# Side-chain changes in a minibinder against RuvA

The target is the Holliday junction branch migration complex subunit RuvA from Candidatus Azambacteria.

Target sequence: MISRLKGILETKAEKYVIMDIGGIGFKVFVSAATLENLPAAGQSATLHTHLNVREDALELYGFLTQEELNFFELLITVSGVGPRVALGVLSIAPVKTLAPAIARGEVEFLTKVSGIGTKIAQKIILELKDKIIKLGFEAGEAATLEDYEVIDALIGLGYTPSQARRAVRNLPKEIKGVEKRIKEALKTLGK

Starting binder sequence: GGFDVIIFKPNGERKEYDDDEEAREFYEDLERHLRENPDRDPEDRRQLEEYRDEFEREIERRRRQ

Structure prediction before any mutation:
Amino acid sequence: MISRLKGILETKAEKYVIMDIGGIGFKVFVSAATLENLPAAGQSATLHTHLNVREDALELYGFLTQEELNFFELLITVSGVGPRVALGVLSIAPVKTLAPAIARGEVEFLTKVSGIGTKIAQKIILELKDKIIKLGFEAGEAATLEDYEVIDALIGLGYTPSQARRAVRNLPKEIKGVEKRIKEALKTLGK
Amino acid sequence: GGFDVIIFKPNGERKEYDDDEEAREFYEDLERHLRENPDRDPEDRRQLEEYRDEFEREIERRRRQ
């Protein structure tokens, strides 16, 4: 999975940039906040990317940090929260502000985002509050959503979220599959 | 929909790819680009090869569904 692109900013538009990588231009949708923090066109930039797969499209979404990418990928798991709405959420505050607010159950700031009413905001809180804590967004060492199932299983076995995240972070990349990753992580944890 | 990707050709022409029928054309154009530009920056080449591989996997997955 493509998770990072480094290249020359060819174009900065209202809702996207064109990244020139070796003569190939990639259209990358970004938040307004990201646009403001990117250098001028013609300069080098690095974006963390999410490839959004739809029935009739492949779209790239770009973020300045891995933490923003991880949070975006968490947001879009909520029914009614698509990529455009998730970019809207990331445009109102940094992840270091958003994550604690969701963990505390604060709904009102989310309803300021176009496309998020009270019902969707409550769903975001309900579905993501626990995941934000377990993935470590409040601690600034957030794991990817891909690792959630393994981390959640280790916590269910009695390990702390920090222990679970560390064990998964230290897994060899060649270990694939949830069951194998849990078993290998348990060896590191002494079980 | 589409595949929001542009190839910057030497004559200044730009090409966008919008659907599954154009997916093979994009793949062929990307392969040609990689072949015709062998002394490109290794980091650029690595990134383009990774995208090509991911693109091929996603197109194959969509055809199987």

None of these binders has been made or assayed, so all structures and effects on binding are predictions.

1. The first candidate puts asparagine in place of the binder's Asp4 and alanine in place of its Asp20, and the modelled interaction is stronger than that of the starting design. Asp4, in the first strand, pairs its backbone with target Lys27 but holds a negative charge near target Glu59. Asparagine keeps the pairing without the charge, probably relieving a repulsion. In a binder loop, Ala20 rests against target Asp56, where the aspartate had no lasting contact. Either change could be responsible, and both enter the reference, the best design so far, on which the next candidate is built and judged.

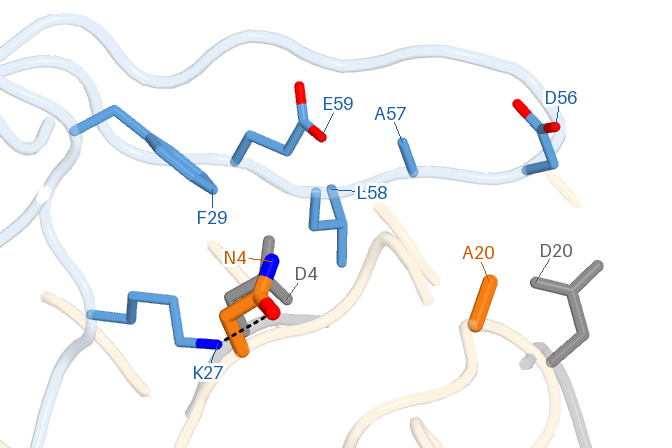
Asparagine in place of Asp4 and alanine in place of Asp20, with old side chains gray, new ones orange, and target residues, including Lys27, Asp56 and Glu59, blue. Only one of the repeated predictions is pictured each time, with dashes for its possible hydrogen bonds; the text follows the consensus of the predictions, so the two can differ.

2. With asparagine in place of Ile6 and lysine in place of Arg14, the modelled interaction gets weaker. Asn6 retains the first strand's backbone hydrogen bond with target Gly25 but gives up the nonpolar contact with target Ile18. On the second strand, Lys14 fails to reproduce arginine's salt bridge to target Glu10 despite having the same charge. Both losses may matter, and neither change is kept.

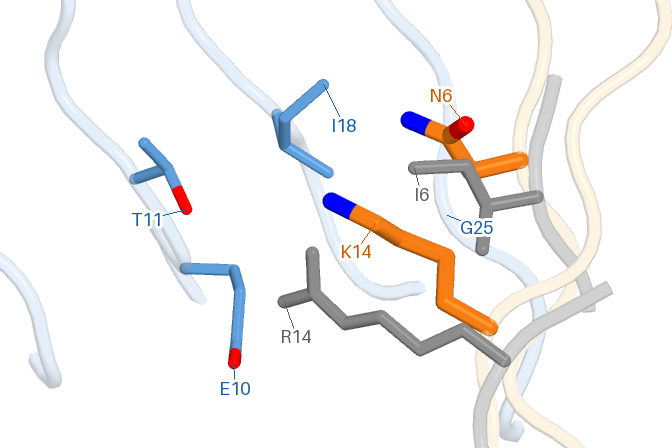
Asparagine in place of Ile6 and lysine in place of Arg14, beside target Glu10, Ile18 and Gly25.

3. Serine in place of Gln47, together with arginine in place of Glu50, makes the modelled interaction much weaker. In the reference's second helix, Gln47 hydrogen-bonds to the backbone of target Lys6 and lies against target Ile21, while Glu50 only grazes target Met1 and Ile2. Serine may be too short to stand in for glutamine, but the candidate cannot be placed reliably on the target, so the cause remains uncertain.

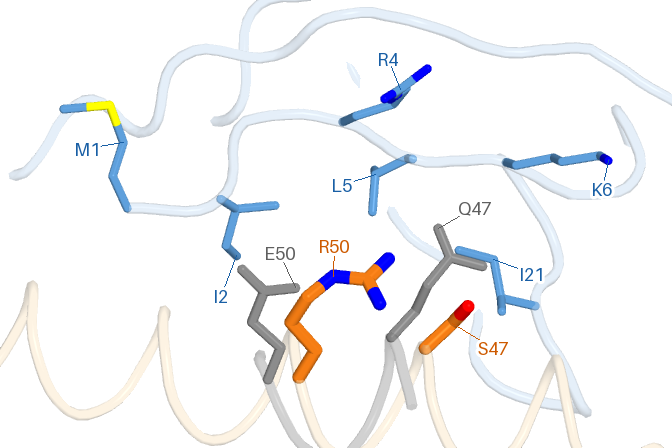
Serine in place of Gln47 and arginine in place of Glu50, near target Met1, Ile2, Lys6 and Ile21.

4. Leucine in place of Phe3 strengthens the modelled interaction. Both side chains meet target Leu58 from the binder's opening loop, so the contacts do not explain the gain. Leu3 joins the reference.

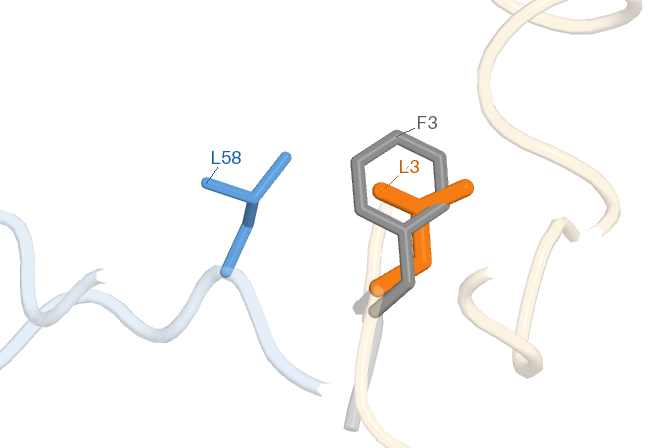
Leucine in place of Phe3, next to target Leu58.

5. This candidate has methionine in place of Leu48 and glutamine in place of Arg62, and its modelled interaction is far weaker. Both positions lie in the second helix. Leu48 covers a largely hydrophobic patch formed by target Ile21, Gly22, Ile24 and Phe26, while Arg62 hydrogen-bonds to the backbone of target Arg54, Glu55 and Ala57. Methionine's flexibility or glutamine's shorter reach could each be costly, but no dependable bound arrangement emerges to distinguish them. The reference stands.

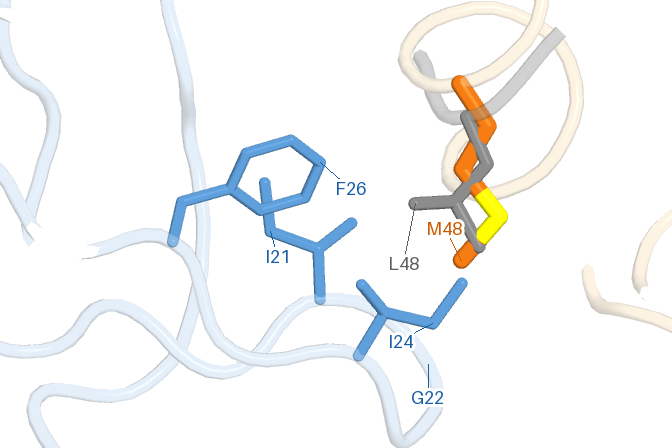
Methionine in place of Leu48, with target Ile21, Gly22, Ile24 and Phe26.

6. When methionine takes the place of Gln47, the modelled interaction weakens. The new side chain still touches target Lys6 and Ile21 and also reaches target Leu5, but it cannot form glutamine's hydrogen bond to the Lys6 backbone. That bond appears to be worth more than the added nonpolar contact, and Gln47 stays.

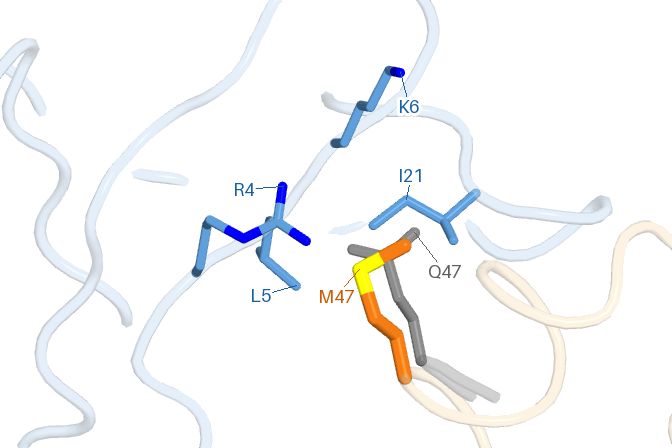
Methionine in place of Gln47, alongside target Leu5, Lys6 and Ile21.

7. Glutamate in place of Tyr51 leaves the modelled interaction much weaker. From the second helix, the tyrosine lies against target Ile2 and Phe26. Glutamate reaches both, and target Leu5 as well, but all three are hydrophobic. Replacing an aromatic ring with a charge that is partly shielded from water probably accounts for the loss. The reference keeps its tyrosine.

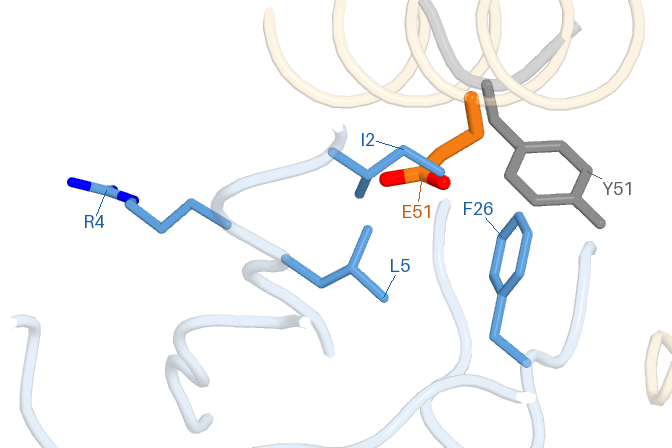
Glutamate in place of Tyr51, among target Ile2, Leu5 and Phe26.

8. With alanine in place of Asp44, the modelled interaction is essentially unchanged. This second-helix position still touches target Ile21, although it loses both its packing and its hydrogen bond with target Gly22. Those contacts seem to bring little net benefit. The change is not carried forward.

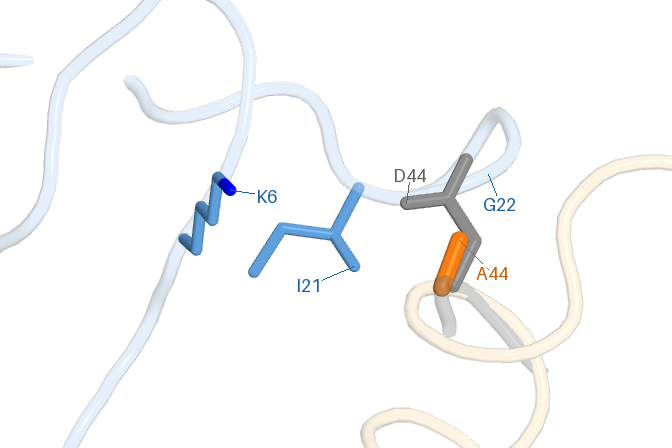
Alanine in place of Asp44, near target Lys6, Ile21 and Gly22.

9. Valine in place of Phe8 and asparagine in place of Glu54 together weaken the modelled interaction greatly. Phe8 spreads from the first strand across target Glu10, Asp20 and Gly23 through Gly25, whereas valine retains only the backbone pairing with Gly23. In the second helix, Asn54 still touches target Ile2 but loses the hydrogen bond to its backbone and the contacts with target Met1 and Leu51. Binder Ile6 also parts from target Ile18, and new contacts made by binder Leu3 and Ala20 evidently do not compensate. The loss cannot be assigned to either change, and both are dropped.

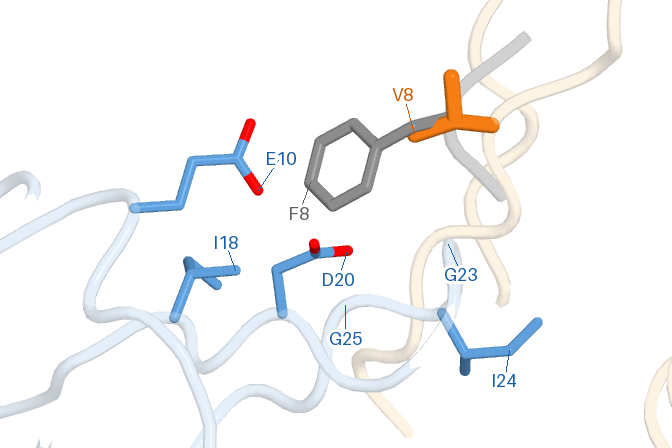
Valine in place of Phe8, facing target Glu10, Ile18, Asp20 and Gly23 through Gly25.

10. Putting leucine in place of Arg40 gives a stronger modelled interaction. The arginine, in a binder loop, hydrogen-bonds to the backbone of target Gly22, while leucine simply nestles against that glycine. A compact nonpolar group may suit this turn better than a long, charged one. Leu40 becomes part of the reference.

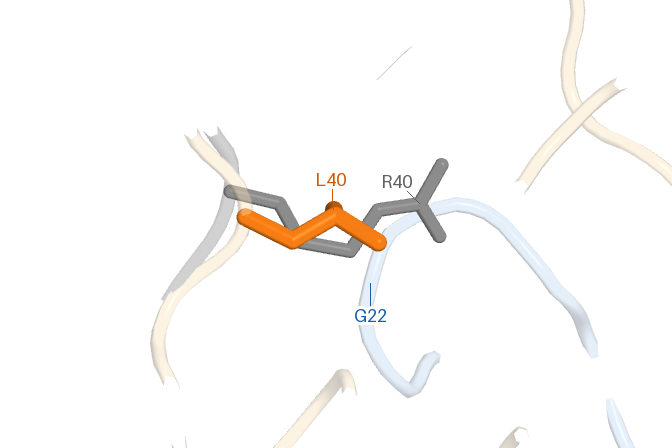
Leucine in place of Arg40, beside target Gly22.

11. Alanine in place of Val5 makes the modelled interaction weaker. Valine reaches from the first strand to the ring of target Phe26, but alanine only brushes target Gly25. Elsewhere, the binder's own Phe26 now meets target Ile24, and its Glu58 meets target Leu58, while its Asn4 loses a hydrogen bond to the Leu58 backbone. Reduced hydrophobic packing at position 5 is the likely cause, and valine is retained.

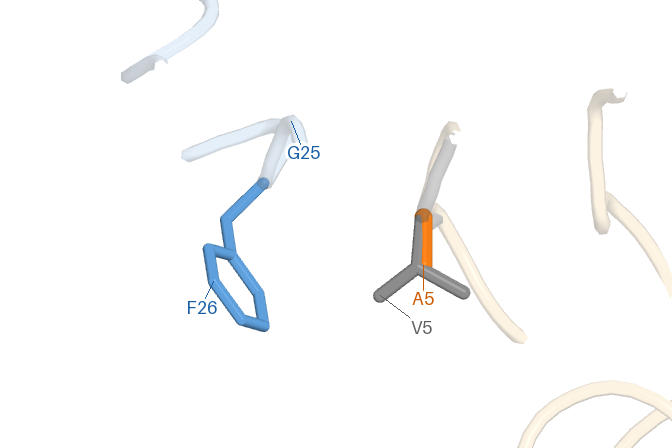
Alanine in place of Val5, with target Gly25 and Phe26.

12. For the candidate with valine in place of Glu43 and glutamine in place of Tyr51, the modelled interaction is far weaker. Of these second-helix residues, Glu43 has no persistent target contact, whereas Tyr51 covers target Ile2 and Phe26. Loss of the ring would agree with candidate 7 and suggest that charge is not the whole problem there. However, the binder's placement is uncertain and Val43 may contribute. Neither change is adopted.

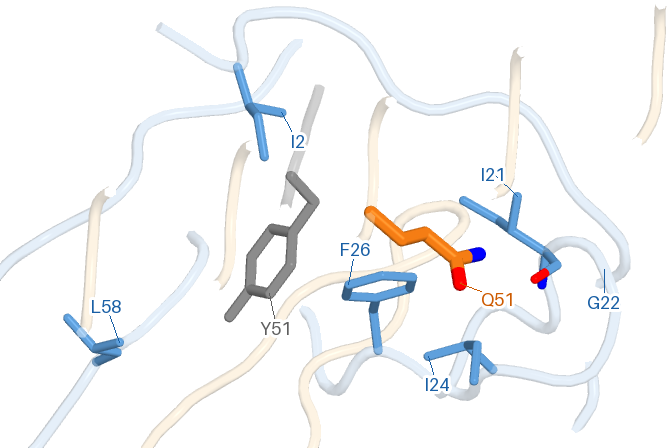
Glutamine in place of Tyr51, with the candidate overlaid on the reference's pose near target Ile2, Ile24 and Phe26.

13. Aspartate in place of Asn4 restores the starting residue, and the modelled interaction gets weaker. Backbone pairing with target Lys27 survives, but the hydrogen bond to the backbone of target Leu58 disappears and a negative charge again sits near target Glu59. Other contacts shift too, with binder Asp44 and Glu54 losing hydrogen bonds to the target backbone. This single change shows that Asn4 helps in its own right, so it stays, while the contribution of Ala20 remains unresolved.

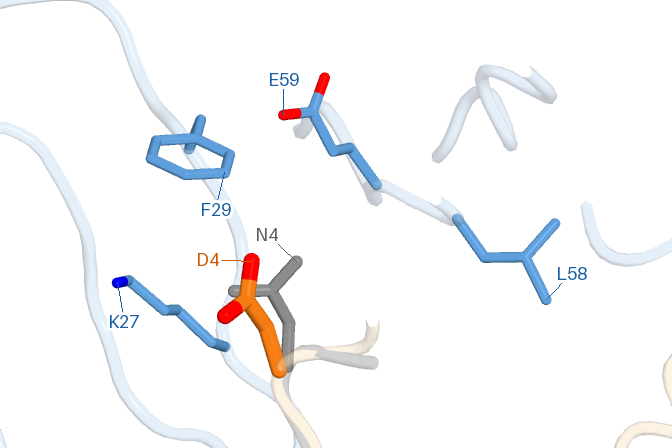
Aspartate in place of Asn4, next to target Lys27, Leu58 and Glu59.

14. With aspartate in place of Phe8, the modelled interaction becomes much weaker. The backbone hydrogen bond to target Gly23 persists, but the ring's broad packing is gone and the new carboxylate lies near target Glu10 and Asp20. Binder Asn4, Asp44 and Glu54 also lose hydrogen bonds to the target backbone. Lost packing, also seen with valine in candidate 9, is probably compounded here by repulsion. The reference keeps Phe8.

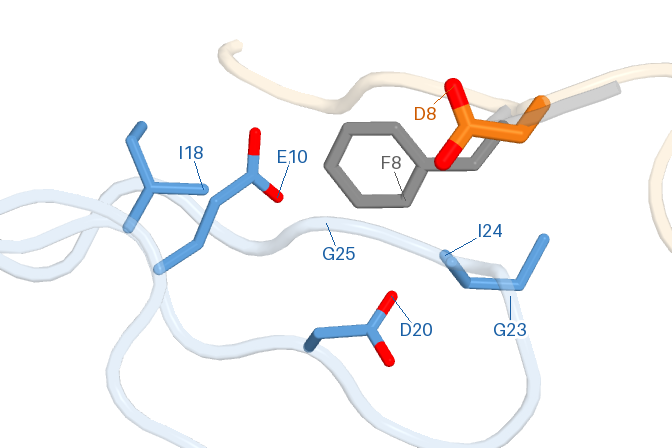
Aspartate in place of Phe8, opposite target Glu10, Asp20 and Gly23.

15. Combining aspartate in place of Asn4 with tyrosine in place of His33 weakens the modelled interaction sharply. Asp4 no longer pairs with target Lys27 and only skims target Leu58 and Glu59. In the first helix, Tyr33 preserves histidine's hydrogen bond to target Gly22 and its contact with target Ile24, but not that with target Gly23. The salt bridge from binder Arg14 to target Glu10 also breaks. The loss exceeds that from Asp4 alone, suggesting that the bulkier ring adds a cost, at least in this combination. Both changes are set aside.

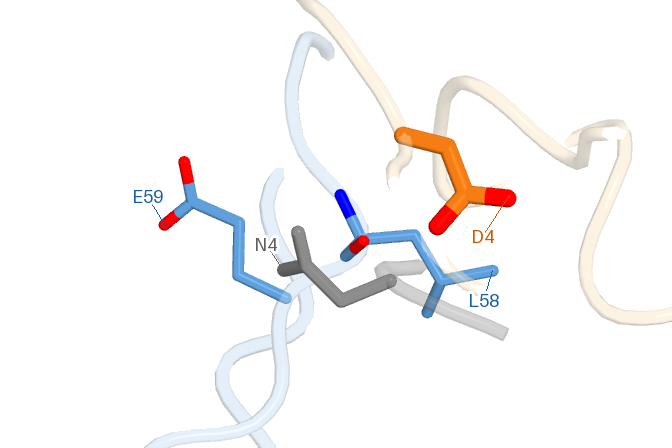
Aspartate in place of Asn4, with the reference binder overlaid on the new pose beside target Leu58 and Glu59.

The best design overall is candidate 10, which carries Leu3, Asn4, Ala20 and Leu40. Its modelled interaction is much stronger than that of the starting design, and its interface is predicted with confidence.

Final binder sequence: GGLNVIIFKPNGERKEYDDAEEAREFYEDLERHLRENPDLDPEDRRQLEEYRDEFEREIERRRRQ

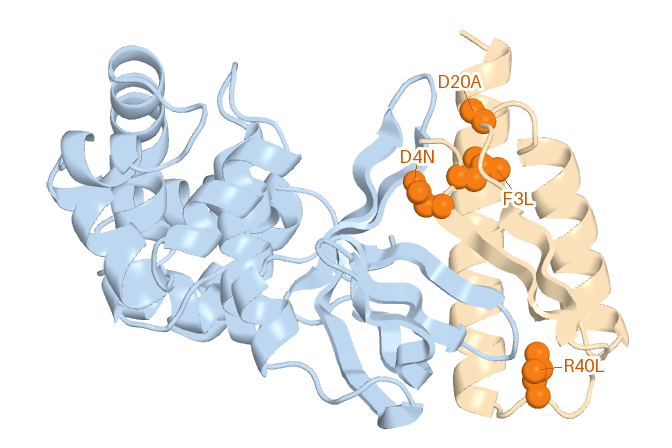
The whole final complex, with the target pale blue, the binder pale orange and side chains that differ from the start as orange spheres.

The predictions favor a binder whose first strand pairs with the target backbone at Gly23, Gly25 and Lys27. Along that strand they prefer a neutral amide at position 4, branched hydrophobic side chains at 5 and probably 6, and an aromatic ring at 8. In the second helix they favor a hydrogen-bonding glutamine at 47 and an aromatic residue at 51, and in the loops, leucine at 3 and 40. Binder Arg14, His33, Leu48, Glu54 and Arg62 also appear worth keeping, although each is varied only alongside another change, whereas position 44 tolerates alanine. The models argue against shrinking the side chains at 5 and 8, and against placing negative charge near target Glu10, Asp20 and Glu59 or on the hydrophobic surface of target Ile2 and Phe26.